Interviewer: An arginine near the end of our target, a bacterial cupin domain-containing protein, meets two helices of the starting minibinder.

The target is: MPILTKFAALVGAFVFSVPSMTYAGETPFISIPVSDLQWHEVPDMGGEASYADLRGSIFGNGPYEAFLQVKAGVDNPYHTHSRDVTTVVLKGIFYIIIDGKRVEYPAGSFWSIPADLPHYSGCAKGDDCLMFIYQVGSFDIVPLRE

The binder is: MTNEERAEFYQSVLAEAQAGEITANNLRMFIRALEKLVAAHPDNEDFRQTLAEMRAVYERMIA

A model of the two together, with the target as the first chain:
């Protein structure tokens, strides 16, 4: 048996130590049937809003995806957000008022409001609002004088 | 903003609230914001004093 064949097999074992870093970022399977959603009250909203994290954490660090629920008839005061807010409305009618102009977003609507843009918002009377929400960083509300 | 500038800002919000020039809903959100600032700067007496006064006005508004 040629010594090269034994050396080639040994070299194969050493040479093929490919770093697994190209495979380190395996995307997780995230599977959350509606019954598995973990609902929490949005702090300091008196039970008027709740959230369920889907990926990341809405009040944590870094990007997140969550459901946000707002009771029908809730009117948020004049405010901004520190980061862009992107949503899809799944239930109810959400509204936004910018410069006195009211726009309503029923189920199926998309809206994305940029950071630092002053507005009013809320959930119209009727059904509670349910939204999918995404941001690159945590959610906040920065109040403004009216 | 410096903490001195923040204290001046919340004092001006308090003055508007005392004058009846702010809605209860709007004042509630400023109270929440100041609570976070008090937690971050517990030794700042101006923040704590202003928070206490804003809460008193709010309680009268919703009574």
């Amino acid at each position: 048996m040629p010594i090269l064949t034994k050396f080639a097999a040994l070299v194969g074992a050493f040479v093929f130590s490919v770093p697994s870093m190209t495979y380190a970022g395996e995307t997780p399977f995230i599977s959350i049937p509606v019954s598995d959603l973990q609902w929490h009250e949005v702090p300091d909203m008196g039970g008027e809003a709740s959230y369920a994290d889907l990926r990341g954490s809405i009040f944590g660090n870094g990007p997140y995806e969550a459901f946000l629920q707002v009771k029908a008839g809730v009117d948020n005061p004049y405010h901004t957000h520190s980061r862009d807010v992107t949503t899809v409305v799944l239930k109810g009618i959400f509204y936004i008022i910018i410069d006195g102009k009211r726009v309503e977003y029923p189920a199926g609507s998309f809206w994305s409001i940029p950071a630092d843009l002053p507005h009013y918002s809320g959930c119209a009377k009727g059904d509670d609002c349910l939204m999918f929400i995404y941001q690159v960083g945590s959610f906040d509300i920065v109040p403004l004088r009216e | 903003m410096t903490n001195e500038e923040r204290a001046e800002f919340y004092q001006s919000v308090l003055a508007e609230a005392q004058a009846g020039e702010i809605t209860a809903n709007n004042l509630r959100m400023f109270i929440r914001a100041l609570e976070k600032l008090v937690a971050a700067h517990p030794d700042n007496e101006d923040f704590r004093q202003t928070l206490a006064e804003m809460r008193a006005v709010y309680e009268r508004m919703i009574a």

Designer: That is the target's Arg145. All structures and binding effects here are computed predictions, not measurements. Each round alters the best design so far, the baseline.

Interviewer: Binder Val13 grazes that arginine, and binder Phe30 rests against target Pro143, Leu144 and Arg145. Could V13E+F30Y boost binding?

Designer: No, predicted binding drops sharply, with no reliable placement. Either substitution could be responsible.

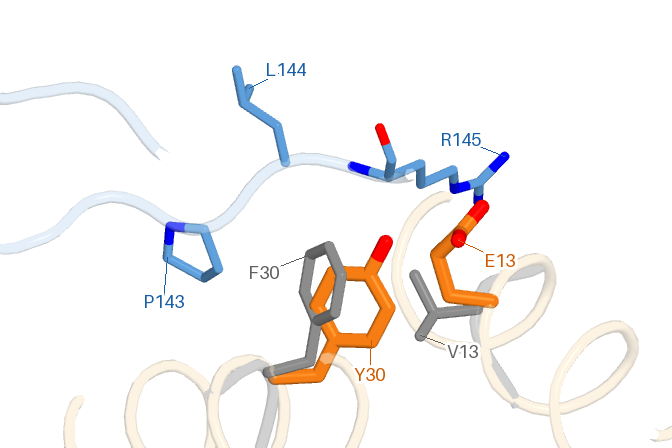
V13E+F30Y on the earlier pose, old side chains gray and new orange, with target Pro143, Leu144 and Arg145 blue. Here and below, any dashes link polar atoms that lie close in one sampled model; the discussion ignores those that don't recur across predictions.

Interviewer: Binder Arg28 forms a salt bridge with target Glu48. How does R28Q affect recognition?

Designer: Predicted recognition suffers, and the pose becomes uncertain. Neutral glutamine presumably cannot replace the charge pairing.

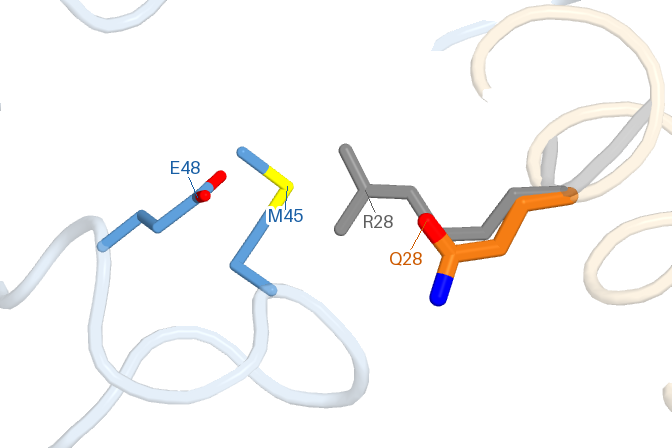
R28Q on the earlier pose, near target Met45 and Glu48.

Interviewer: Binder Asn26 hydrogen-bonds to target Leu144's backbone and touches Glu146; binder Arg32 bonds to target Asp44's backbone and touches Met45. Is N26R+R32E stronger or weaker?

Designer: Much weaker, as modelled, with no convincing pose. Arginine may crowd its site, and glutamate may repel target Asp44.

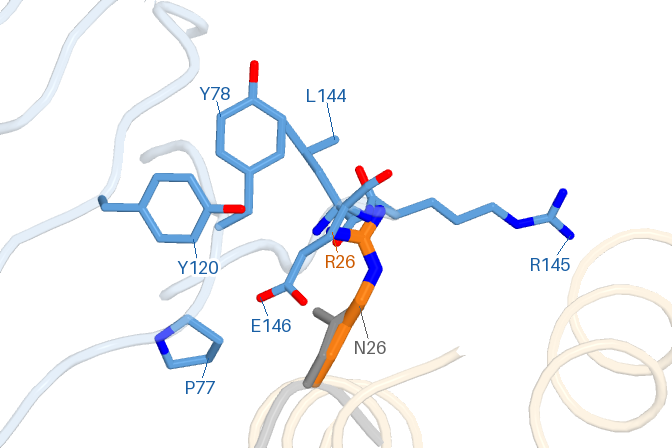
N26R on the earlier pose, near target Pro77, Leu144 and Glu146.

Interviewer: Could N26S alone, at that bond to target Leu144, help?

Designer: No, expected binding falls steeply, and no clear pose emerges. Serine may be too short to reach the backbone.

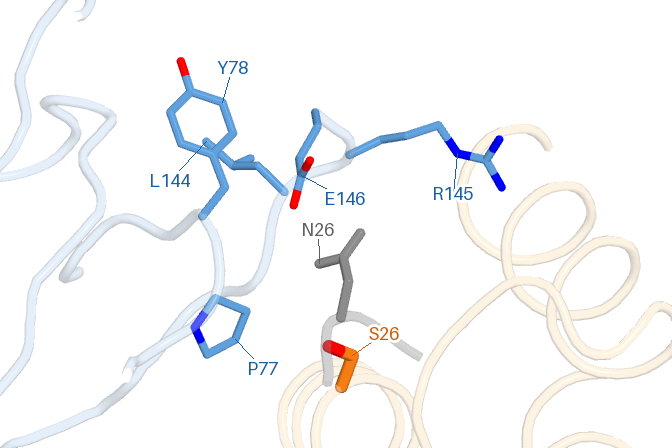
N26S beside target Leu144, Arg145 and Glu146.

Interviewer: Binder Phe9, in the first helix, hydrogen-bonds through its backbone to target Arg145. What does F9Y do to recognition?

Designer: Predicted recognition improves, so F9Y joins the baseline. The tyrosine only brushes target Pro143 and Arg145, which doesn't explain the gain.

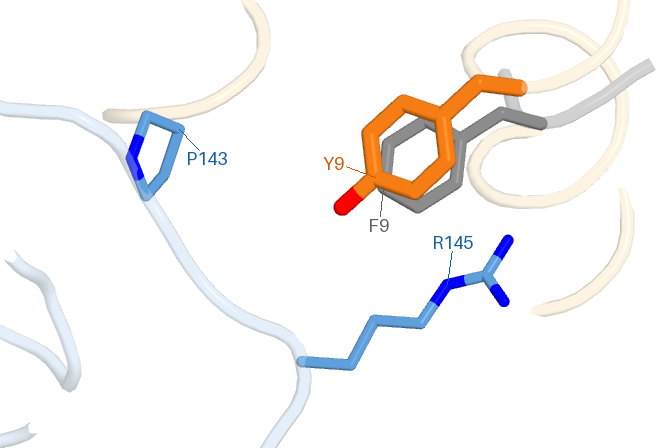
F9Y beside target Pro143 and Arg145.

Interviewer: The binder's terminal Ala63 has no lasting target contact. Is A63Q stronger or weaker?

Designer: Neither, by prediction, so alanine stays. Glutamine finds no partner either, and binder Met29 loses contact with target Met45 at no evident cost.

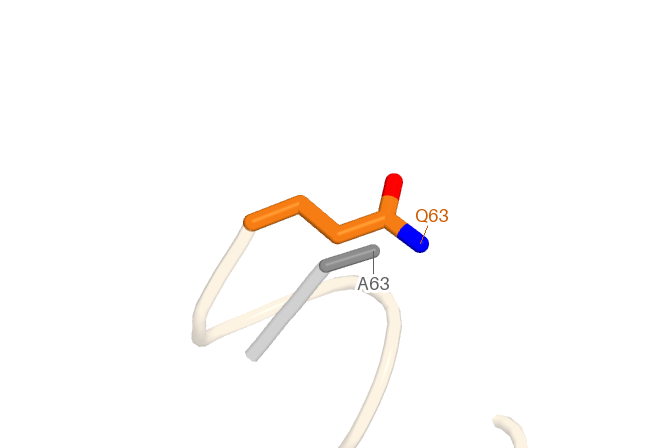
A63Q, with no target residue close enough to draw.

Interviewer: In the binder's second helix, Glu35 sits near target Asp44, while Ala40 has no steady partner. Could E35K+A40K boost binding?

Designer: Yes, predicted binding rises greatly, and both enter the baseline. Binder Lys35 lies against target Asp44 in a salt bridge, while Lys40 stays unengaged. Turning repulsion into attraction is a plausible reason, though neither substitution is tested alone.

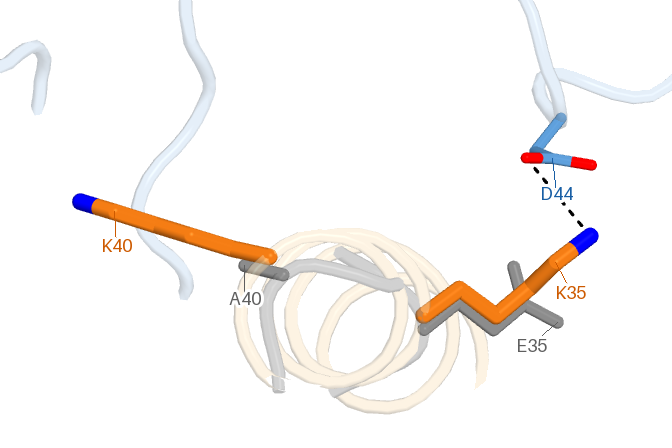
E35K+A40K with target Asp44.

Interviewer: Binder Glu16, in the first helix, lies along target Arg145 and pairs with its charge. How does E16N affect recognition?

Designer: Modelled recognition suffers badly. The pose changes, and asparagine holds no steady contact, probably lacking both the charge and the reach.

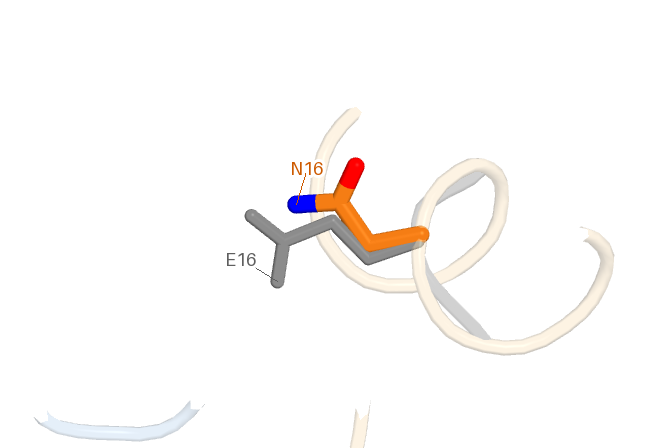
E16N, the old binder laid onto the new pose, with no target residue nearby.

Interviewer: Binder Phe30 covers the target from Pro143 to Arg145. Is F30L stronger or weaker than the baseline?

Designer: Far weaker, in the prediction. The binder sits differently, with leucine against target Asp75 and Pro77. The original arrangement may need a broad, flat ring.

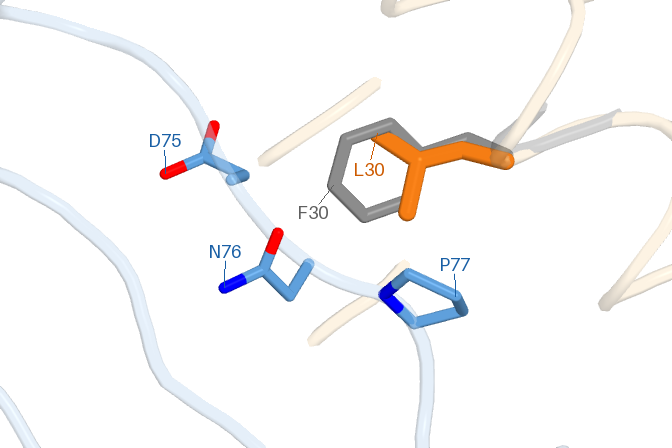
F30L, the old binder laid onto the new pose, near target Asp75, Asn76 and Pro77.

Interviewer: Binder Asn25 bonds to target Asp75's backbone and leans on Pro77. Could N25H strengthen binding?

Designer: No, computed binding falls heavily, without a dependable pose. Histidine's ring may fit poorly where the small amide sits.

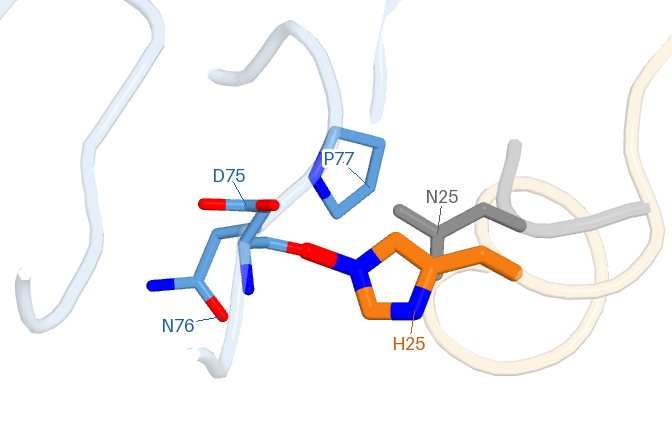
N25H beside target Asp75, Asn76 and Pro77.

Interviewer: Binder Thr23, in a loop, now skims target Glu146, while binder Met29 nestles among target Met45, Pro77, Ile141 and Pro143. What does T23N+M29V do to recognition?

Designer: Predicted recognition suffers greatly, and placement is uncertain. Short, branched valine may underfill that hydrophobic patch, but T23N could also contribute.

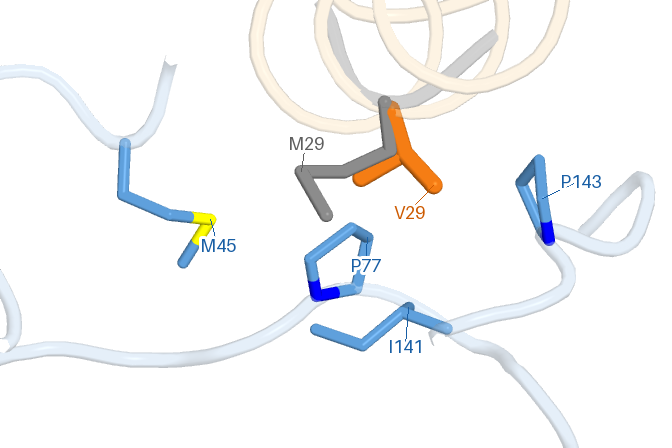
M29V on the earlier pose, among target Met45, Pro77, Ile141 and Pro143.

Interviewer: Back at the ring against target Pro143, Leu144 and Arg145, is F30Y alone stronger or weaker?

Designer: Much weaker, as modelled, with no settled pose. One added hydroxyl is enough, perhaps because it lacks room or a hydrogen-bond partner.

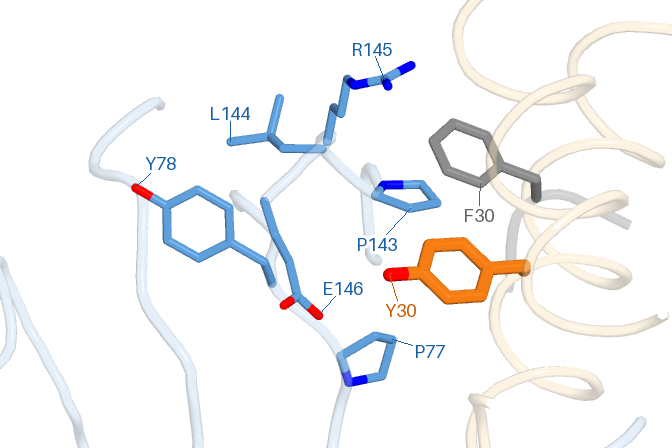
F30Y near target Tyr78, Pro143, Leu144 and Arg145.

Interviewer: Could N25Q, lengthening the amide that meets target Asp75 and Pro77, boost binding?

Designer: No, expected binding drops a long way, although glutamine keeps both contacts. Binder Asn26 now touches target Pro77, and binder Met29 trades target Met45 for Asn76. The extra length may displace its neighbours, but these shifts don't clearly explain so large a loss.

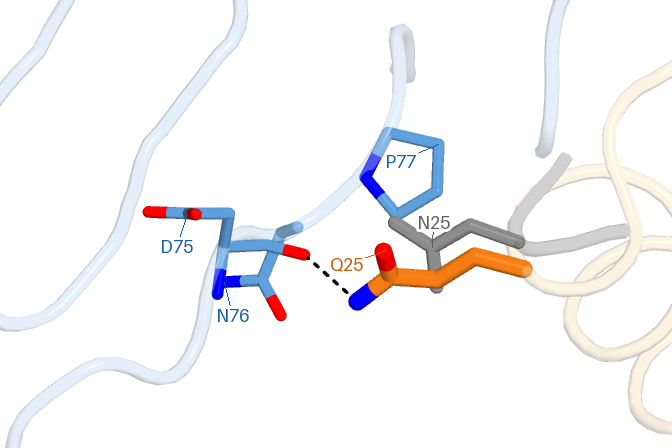
N25Q beside target Asp75, Asn76 and Pro77.

Interviewer: Binder Arg32 now bonds to target Pro43's backbone and rests on Asp44 and Met45. How does R32E alone affect recognition?

Designer: Predicted recognition suffers severely. Glutamate presses against target Asp44, and repulsion probably unsettles the area: binder Arg28 loses its bridge to target Glu48, and binder Met29 and Lys35 lose their packing against target Met45 and Asp44, respectively.

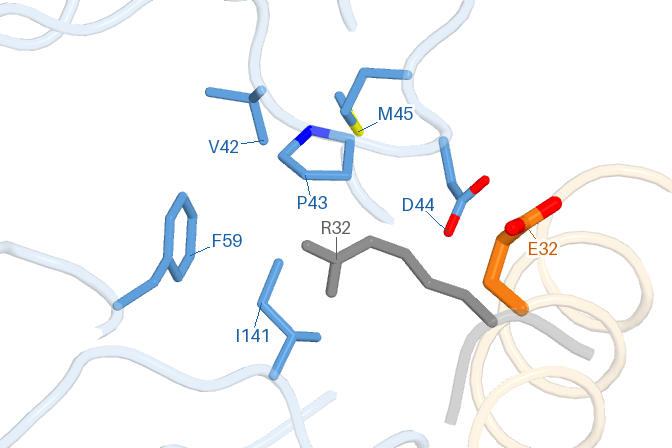
R32E near target Pro43, Asp44 and Met45.

Interviewer: F30K replaces the ring beside target Pro143 and Arg145 with a charged chain. Stronger or weaker?

Designer: Far weaker, by prediction, with no trustworthy pose. Lysine probably sacrifices packing while bringing positive charge toward the arginine.

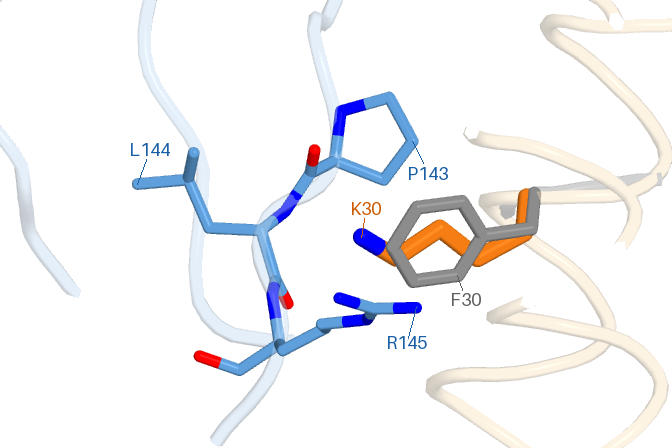
F30K on the earlier pose, beside target Pro143, Leu144 and Arg145.

Interviewer: Could F30I, keeping that same contact hydrophobic, boost binding?

Designer: No, modelled binding falls sharply, and the pose is unresolved. Together with leucine, this suggests that shape matters as well as hydrophobicity.

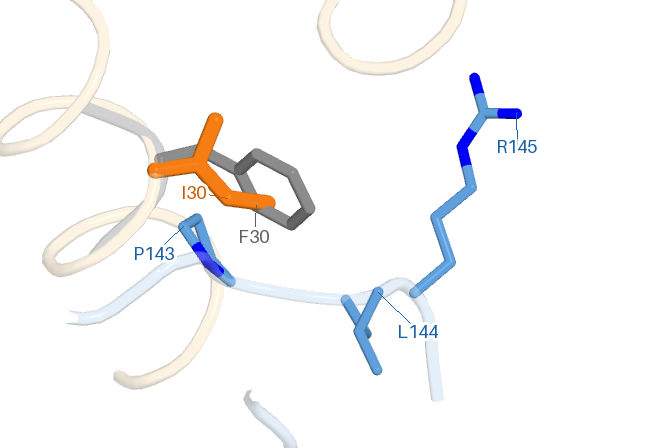
F30I on the earlier pose, beside target Pro143, Leu144 and Arg145.

Interviewer: Which design comes out best overall?

Designer: F9Y+E35K+A40K, with a confidently modelled interface and far better predicted binding than the start: MTNEERAEYYQSVLAEAQAGEITANNLRMFIRALKKLVAKHPDNEDFRQTLAEMRAVYERMIA

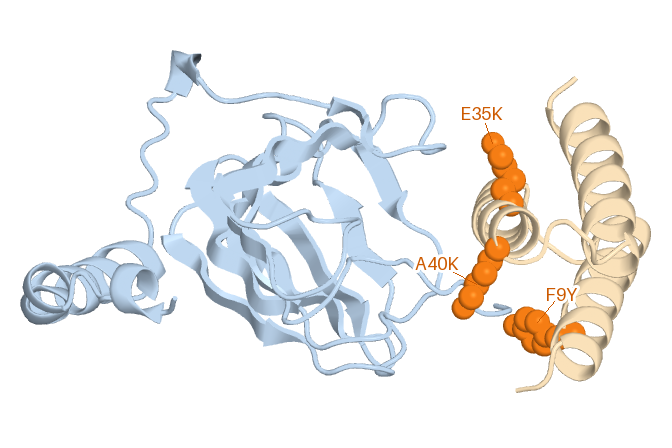
The final complex, target pale blue and binder pale orange, with the F9Y+E35K+A40K side chains as orange spheres.

Interviewer: So what does this target want from a binder?

Designer: The predictions favor a hydrophobic centre on the binder's second helix, with Met29, Phe30 and Ala33 around target Pro143. Phenylalanine beats every replacement tried at position 30; the case for methionine is less direct. Alongside, they favor asparagines at binder positions 25 and 26, sized to bond with the target's backbone.

Around that centre, they favor complementary charges: binder Glu16 for target Arg145, binder Arg28 for target Glu48, and binder Arg32 and probably Lys35 for target Asp44. Tyrosine is preferred at binder position 9, for unclear reasons. They argue against altering the central ring, resizing the amides, neutralising the salt bridges, or placing an acid beside target Asp44.